Side-chain swaps in a nanobody against an ArnR1-like winged helix protein

The site posed a mixed chemical problem: a binder had to accommodate both a loop rich in positive charge and neighbouring helices bearing aromatic and aliphatic side chains. The target was an ArnR1-like winged helix-turn-helix domain-containing protein from a Candidatus Bathyarchaeota archaeon, and the binder was a 124-residue nanobody. However plausible they seem, the structures and binding effects described here were computed, not measured.

Target sequence: MKRRRVDLNFAKIVLAELERYGPLGRTQLEKRALIKDGSRATRARFDGILQFLKEHGYVEKASAERRAPYRITGKGRRFLEAL

Starting nanobody: QVQLVESGGGLVQAGGSLKVSCAASGRTFSILDMAWFRQAPGKEREFVSGISHDGSTKYADSVKGRFTISRDNTKNTVSLQMDSLKPEDTAVYYCAATNPGFDLSDDPSDFDYWGQGTQVTVSS

Backbone model:
């Protein structure tokens, strides 16, 4: 069984950007998060963190449209507060 | 830094029930993945049950339908209700925790924090 660890510091950055400035499109969210992380995270690490946040219901698309921007959920705000 | 303390172990007759609990200290309990492992003398530590930070649960095949894991983020506890106990369930039960992963792990090497264990003995 595969175990992938989650970069919780980077997850916190992504959620905080959405709380403050969301909804944000994927490209804008990625750019903002990478700048805030000070170049420690990579684009591949961003993809992984976004997948984690979506799969656990912390982040969602703001509308039913295929390219809708992302927003933080109520569950995501509670997770962010614990981080 | 998380500290885990198990309680509720004891002696019970086969067919009986017992609840073990794990109290966690630390600020981050609600984001932790939690699990119960057990180890009988001369055997390897084995996965019993887990509960993720998001409430999802996992059970070893040998305990499905008999054991129920739950967590209470208000009290910082994780509990394992054990029903229909068998002599084969006799073991030291360990509470374990780790930072969240993409999946809930059943591998002891993935868990960073461990309690000292509580003995459960099921007599025939």
């Amino acid at each position: 069984m595969k175990r992938r660890r989650v970069d919780l510091n980077f997850a916190k950055i992504v959620l905080a950007e959405l709380e403050r400035y969301g909804p944000l499109g994927r490209t804008q969210l990625e750019k903002r998060a990478l700048i805030k992380d000070g170049s420690r995270a990579t684009r591949a690490r961003f993809d992984g963190i976004l997948q984690f946040l979506k799969e656990h219901g912390y982040v969602e698309k703001a509308s039913a449209e295929r390219r809708a921007p992302y927003r933080i959920t109520g569950k995501g705000r509670r997770f962010l507060e614990a981080l | 830094q998380v500290q885990l303390v198990e309680s509720g172990g004891g002696l019970v007759q086969a067919g009986g029930s017992l609840k073990v609990s794990c109290a966690a200290s630390g600020r981050t309990f609600s984001i932790l993945d939690m699990a119960w492992f057990r180890q009988a003398p001369g055997k390897e530590r084995e996965f019993v049950s887990g509960i993720s930070h998001d409430g999802s649960t996992k059970y070893a095949d040998s305990v499905k339908g008999r054991f129920t894991i739950s967590r209470d983020n208000t009290k910082n506890t994780v509990s394992l209700q054990m029903d229909s106990l068998k002599p084969e369930d006799t073991a030291v039960y360990y509470c374990a925790a780790t930072n969240p992963g993409f999946d809930l792990s059943d591998d002891p090497s993935d868990f960073d924090y461990w309690g000292q264990g509580t003995q459960v003995t099921v007599s025939s």

Residues are numbered sequentially along each chain, not by an antibody scheme. At the start, the binder's CDR1 lay against target F79, A82 and L83, CDR2 met F52, H56 and Y58, and CDR3 ran along the basic N-terminal loop. Each candidate was made from the best design so far, called the reference, and compared with it.

1. The swap G101L replaced a CDR3 glycine that only grazed target R3, R4, V6, F52 and H56. Against the target, this candidate was predicted to perform better than the starting design, and it became the reference. L101 packed against target R3 and R5. Target R3 also traded its salt bridge with binder D33 for one with D106, gained a hydrogen bond to binder S105 and came near the like-charged binder K58. Leucine probably helped by covering the arginines' hydrocarbon stems, and perhaps by stiffening the loop.

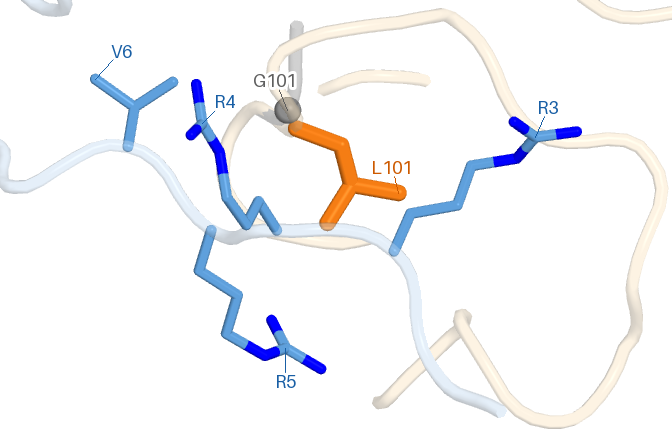
G101L is shown with the old residue in gray, the new side chain in orange and target R3, R4, R5 and V6 in blue. In every panel, a dashed line is a polar contact in that particular model; only those that persist from model to model count as bonds in the text.

2. In CDR2, D54L replaced an aspartate that lay against target H56 and hydrogen-bonded to it, with a backbone hydrogen bond to target K75 as well. The prediction read as a probable loss in affinity, so D54 stayed. Leucine touched target H56, Y58 and K75 but made neither bond, and binder S105 lost its bond to target R3. Nonpolar contact apparently did not repay the polar interactions given up.

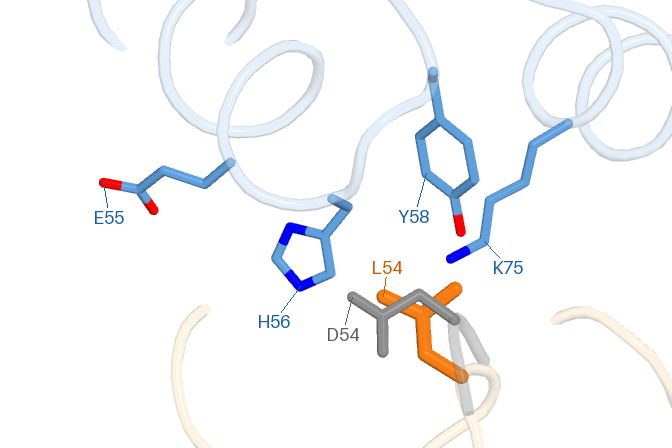
D54L is shown beside target E55, H56, Y58 and K75.

3. T98L changed a CDR3 threonine that hydrogen-bonded to target R5. The swap was expected to leave the binder far less able to bind, and it was dropped. The candidate could not be placed reliably on the target, so its contacts were unknown. Losing the hydroxyl and adding bulk beside the arginine were both plausible causes.

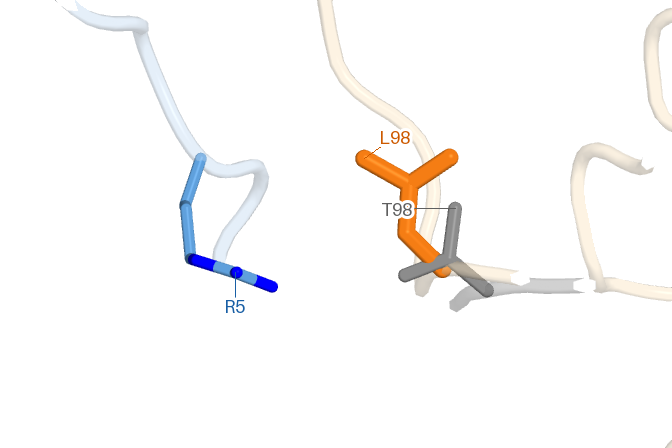
T98L is shown with target R5.

4. I31M and L101W came together. In CDR1, I31 rested on target F79, A82 and L83, while L101 lay against target R3 and R5. The candidate performed worse than the reference in the prediction, and neither swap was kept. M31 touched target L8, F79 and A82, and W101 spanned target R3 to R5. Binder D107 gained a salt bridge to target R3, but binder D110 lost its contacts with K2 and R3. The bulky indole may have disturbed CDR3, although either swap could have been responsible.

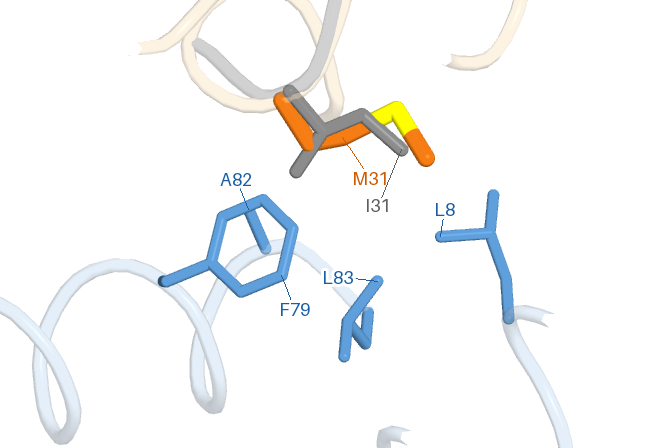
I31M is shown among target L8, F79, A82 and L83.

5. H53D replaced a CDR2 histidine that sat against target F52, H56 and Y58 and hydrogen-bonded to Y58. The computed result suggested a gain in affinity, and this candidate became the reference. D53 hydrogen-bonded to both H56 and Y58, and binder P100 now reached target F52, although binder D54 and S105 lost their bonds to target H56 and R3, respectively. A compact carboxylate seemed well suited to accepting hydrogen bonds from the two neighbouring side chains.

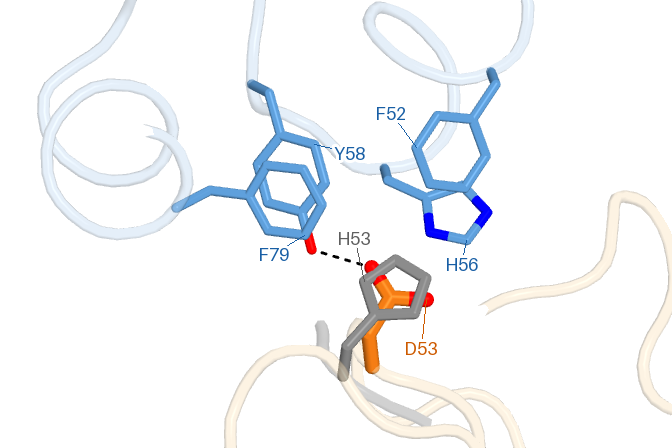
H53D is shown with target F52, H56, Y58 and F79.

6. S52N and D54K altered the CDR2 residues flanking D53. S52 had no lasting target contact, and D54 by now simply leaned on target H56. The pair was predicted to leave the binder better able to bind, and both swaps were carried forward. N52 brushed H56, K54 lay against it, and D53 gained packing there too. Removing a negative charge next to D53 may have settled the loop, but neither swap was tested alone.

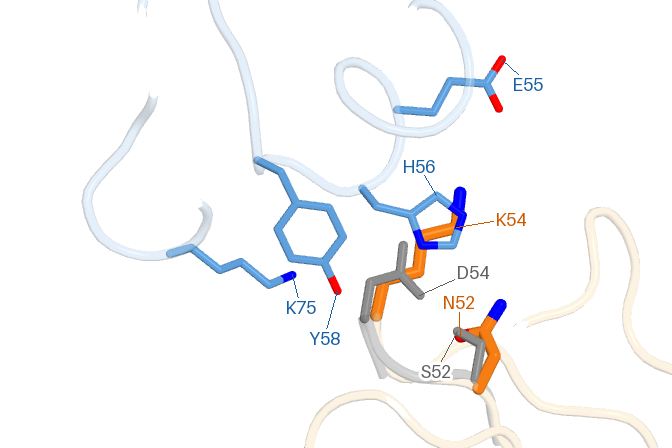
S52N and D54K are shown near target E55, H56, Y58 and K75.

7. T98D and D106T were combined in CDR3, where T98 hydrogen-bonded to target R5 and D106 now only skimmed target M1. This candidate was predicted to perform far worse than the reference and was discarded. No dependable binding arrangement emerged. Although the second swap clouded the cause, the result echoed T98L and suggested that an opposite charge near R5 could not stand in for threonine's geometry.

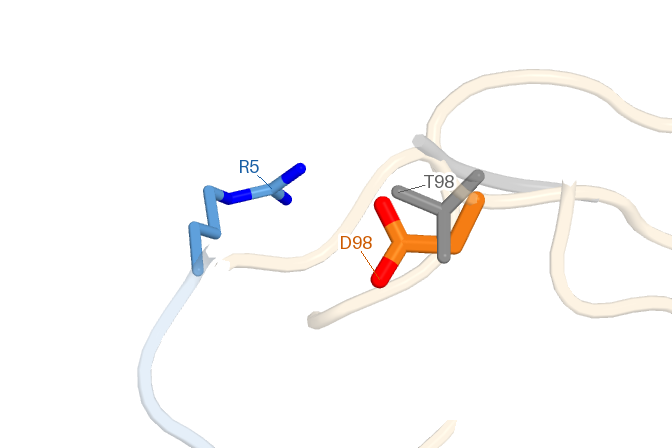
T98D is shown near target R5, with the candidate laid onto the reference's pose.

8. N52K and D53T changed two CDR2 residues: N52 made glancing contact with target H56, while D53 packed against it and hydrogen-bonded to H56 and Y58. The modelled outcome was probably a large loss in affinity, and the reference stood. K52 remained at the fringe, and T53 kept only the bond to H56. A new salt bridge from binder K54 to target E55 appeared, while binder S105 left target R3. Losing the Y58 bond was a likely cost, though the added lysine could also have mattered.

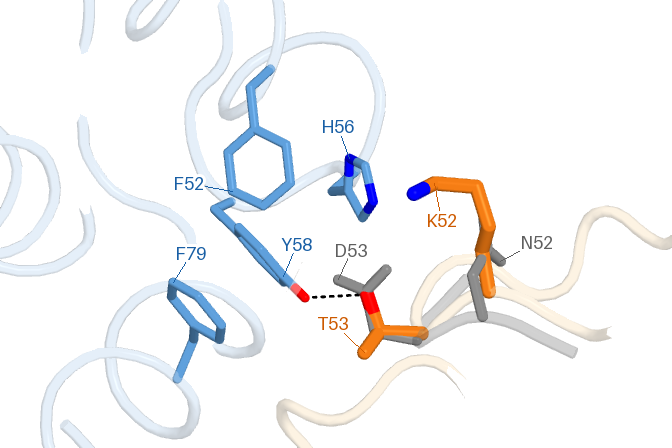
N52K and D53T are shown with target F52, H56, Y58 and F79.

9. F102L replaced a CDR3 phenylalanine that nestled among target R4, R5, V6, G48 and F52 and shared a main-chain hydrogen bond with R4. The swap was computed to leave the binder much less able to bind, so F102 stayed. The model gave no trustworthy placement. Leucine, though hydrophobic, probably lacked the broad, flat surface needed to span the target's loop and helix.

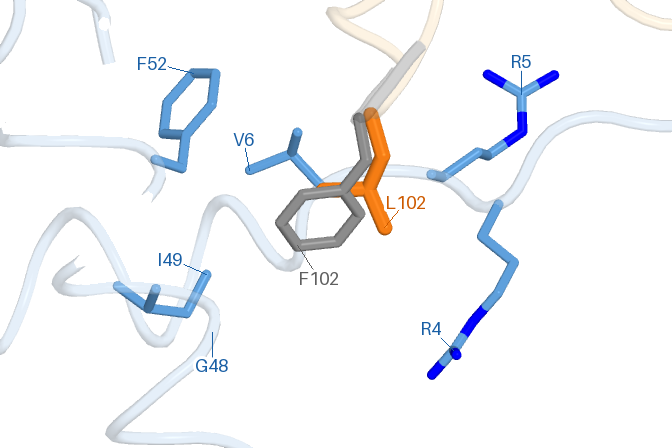
F102L is shown among target R4, R5, V6, G48, I49 and F52.

10. D53Y put tyrosine in place of the CDR2 aspartate that bonded to target H56 and Y58. Against the target, the candidate was predicted to fare far worse than the reference, and it was set aside. Its position on the target was unresolved. Histidine had been accommodated here, so the likely trouble was tyrosine's greater length together with the loss of the carboxylate's bonds.

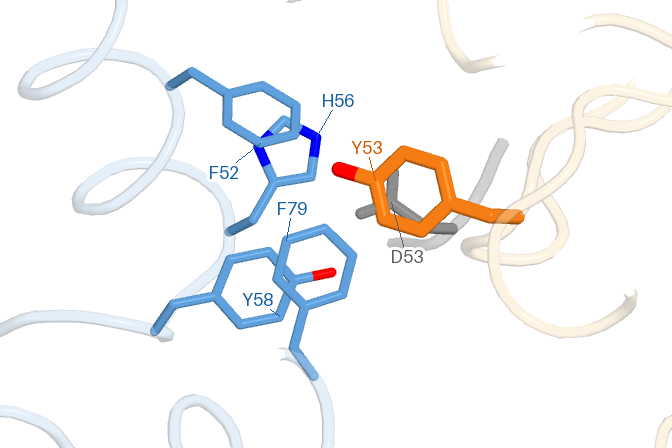
D53Y is shown beside target F52, H56, Y58 and F79.

11. S105T added a methyl group to a CDR3 serine lying against target R3. The prediction pointed to a probable loss in affinity, and serine was retained. T105 still touched R3, so the contacts did not explain the difference.

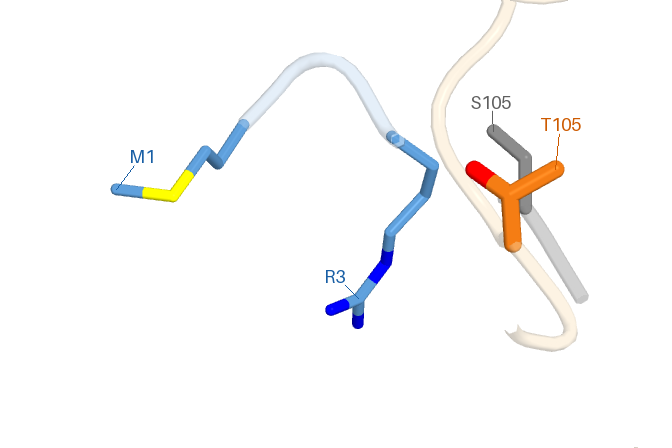
S105T is shown with target M1 and R3.

12. L104N changed a CDR3 leucine whose link to the target was a backbone hydrogen bond to R3. The swap was expected to leave the binder less able to bind and was not kept. N104 preserved that bond. Leucine may have supported the loop's own shape, but the target contacts offered no explanation.

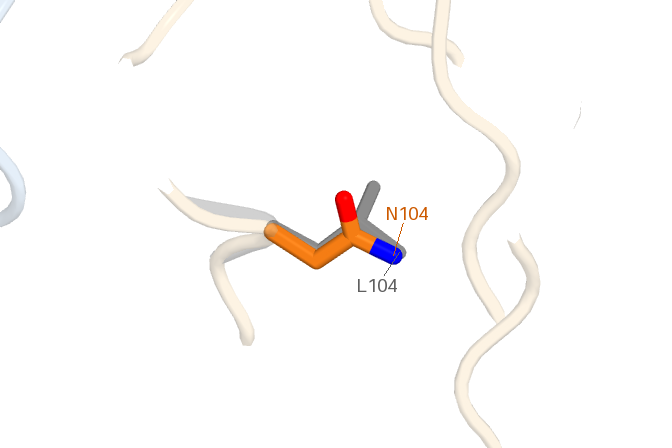
L104N is shown, with no target residue close enough to draw.

13. L101G returned glycine to the CDR3 position where leucine covered target R3 and R5. The candidate's predicted performance was far worse than the reference's, so L101 remained. No convincing complex was obtained. This supported the idea that leucine supplied packing or rigidity, though the starting design had found a pose with glycine, so the intervening CDR2 swaps may have increased the reliance on it.

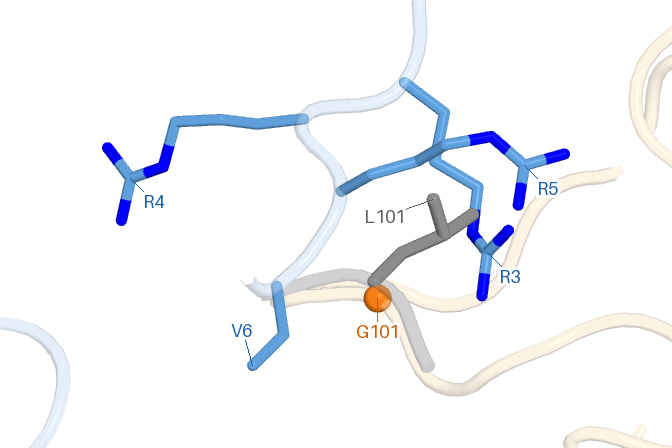
L101G is shown with target R3, R4, R5 and V6.

14. L104F placed an aromatic ring on the CDR3 residue whose backbone bonded to target R3. The computed verdict was a likely drop in affinity, and the reference was unchanged. The backbone bond survived, but binder D53 lost its packing against target H56, as did binder D110 against target K2. The larger side chain may have shifted how the loops sat.

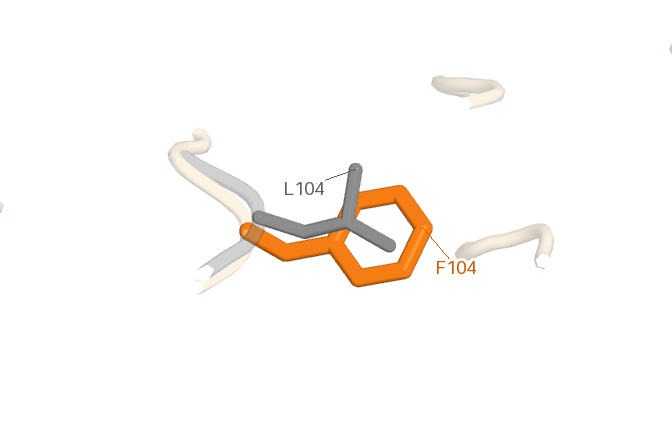
L104F is shown, with no target residue within drawing range.

15. L104P and D107S were paired in CDR3. L104 made its backbone bond to target R3, and D107 lightly touched target M1 and K2. Together they were predicted to leave the binder far less able to bind, and both were dropped. P104 kept the bond, while S107 had no persistent target contact. Proline may have strained the loop, or removing an acid may have weakened attraction to the basic N-terminus; the two effects could not be separated.

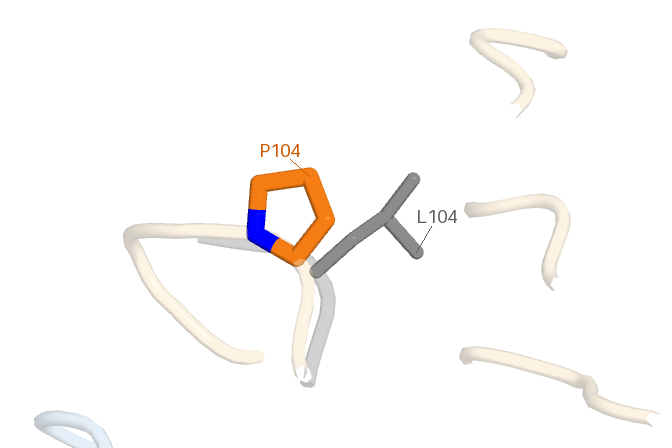
L104P is shown, with no target residue near enough to appear.

16. I31F enlarged a CDR1 isoleucine that, in this reference, packed only against target F79. The candidate was predicted to perform better than the reference and took its place. F31 reached target Y58, R78, F79 and A82. Its ring probably covered this partly aromatic patch more fully than isoleucine could.

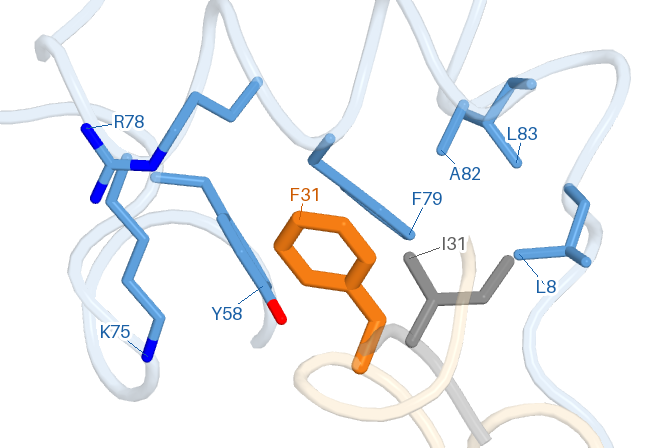
I31F is shown among target residues including Y58, R78, F79 and A82.

17. F102L was made with F31 now present. Binder F102 still contacted target R4, R5, V6, G48 and F52 and kept its main-chain bond to R4. The prediction indicated a probable large loss in affinity, and the swap was rejected. Again the binder could not be placed with confidence, suggesting that broader CDR1 packing could not make up for the missing CDR3 ring.

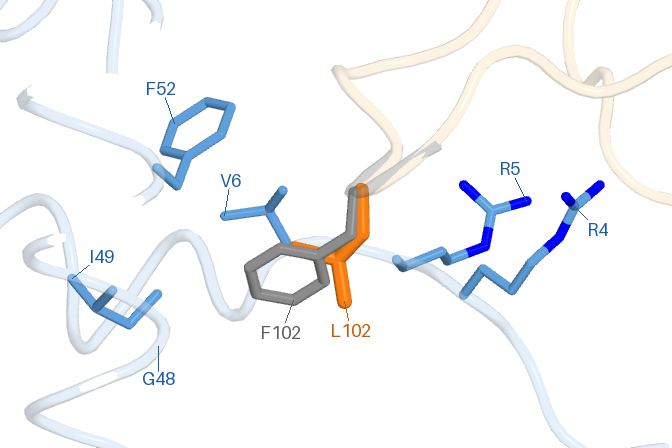
F102L is shown with target R4, R5, V6, G48, I49 and F52.

The best design overall was candidate 16, which carried I31F, S52N, H53D, D54K and G101L. It was predicted to bind far better than the starting nanobody, and its interface was modelled with confidence.

Final nanobody: QVQLVESGGGLVQAGGSLKVSCAASGRTFSFLDMAWFRQAPGKEREFVSGINDKGSTKYADSVKGRFTISRDNTKNTVSLQMDSLKPEDTAVYYCAATNPLFDLSDDPSDFDYWGQGTQVTVSS

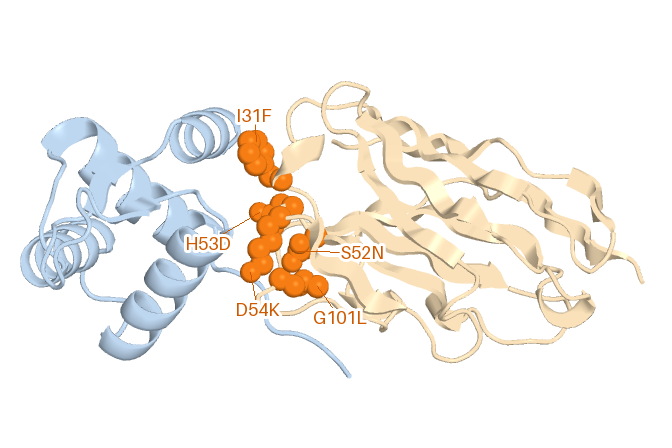
The whole final complex is shown with the target in pale blue, the binder in pale orange and the side chains that differ from the start as orange spheres.

Along the target's basic loop, the predictions favored a CDR3 that combined main-chain pairing with nonpolar cover. Binder P100 and F102 bonded to the backbone of target V6 and R4, leucine at 101 lay across the arginines, and phenylalanine at 102 bridged loop and helix. Polar groups completed this surface, with binder T98 and D112 engaging target R5, and binder D110 contacting target K2, R3 and R5.

On the helical side, the predictions favored phenylalanine at binder position 31 for the patch around target F79, and a short hydrogen-bond acceptor, aspartate, at 53 to reach both target H56 and Y58. Binder N52 and K54 were supported only as a pair.

They argued most strongly against glycine at binder position 101, leucine at 102, tyrosine at 53 and the replacements tried for T98, and also against leucine at 54. Binder L104 and S105 were best left alone: every candidate that changed them lost predicted affinity even though their contacts with target R3 survived.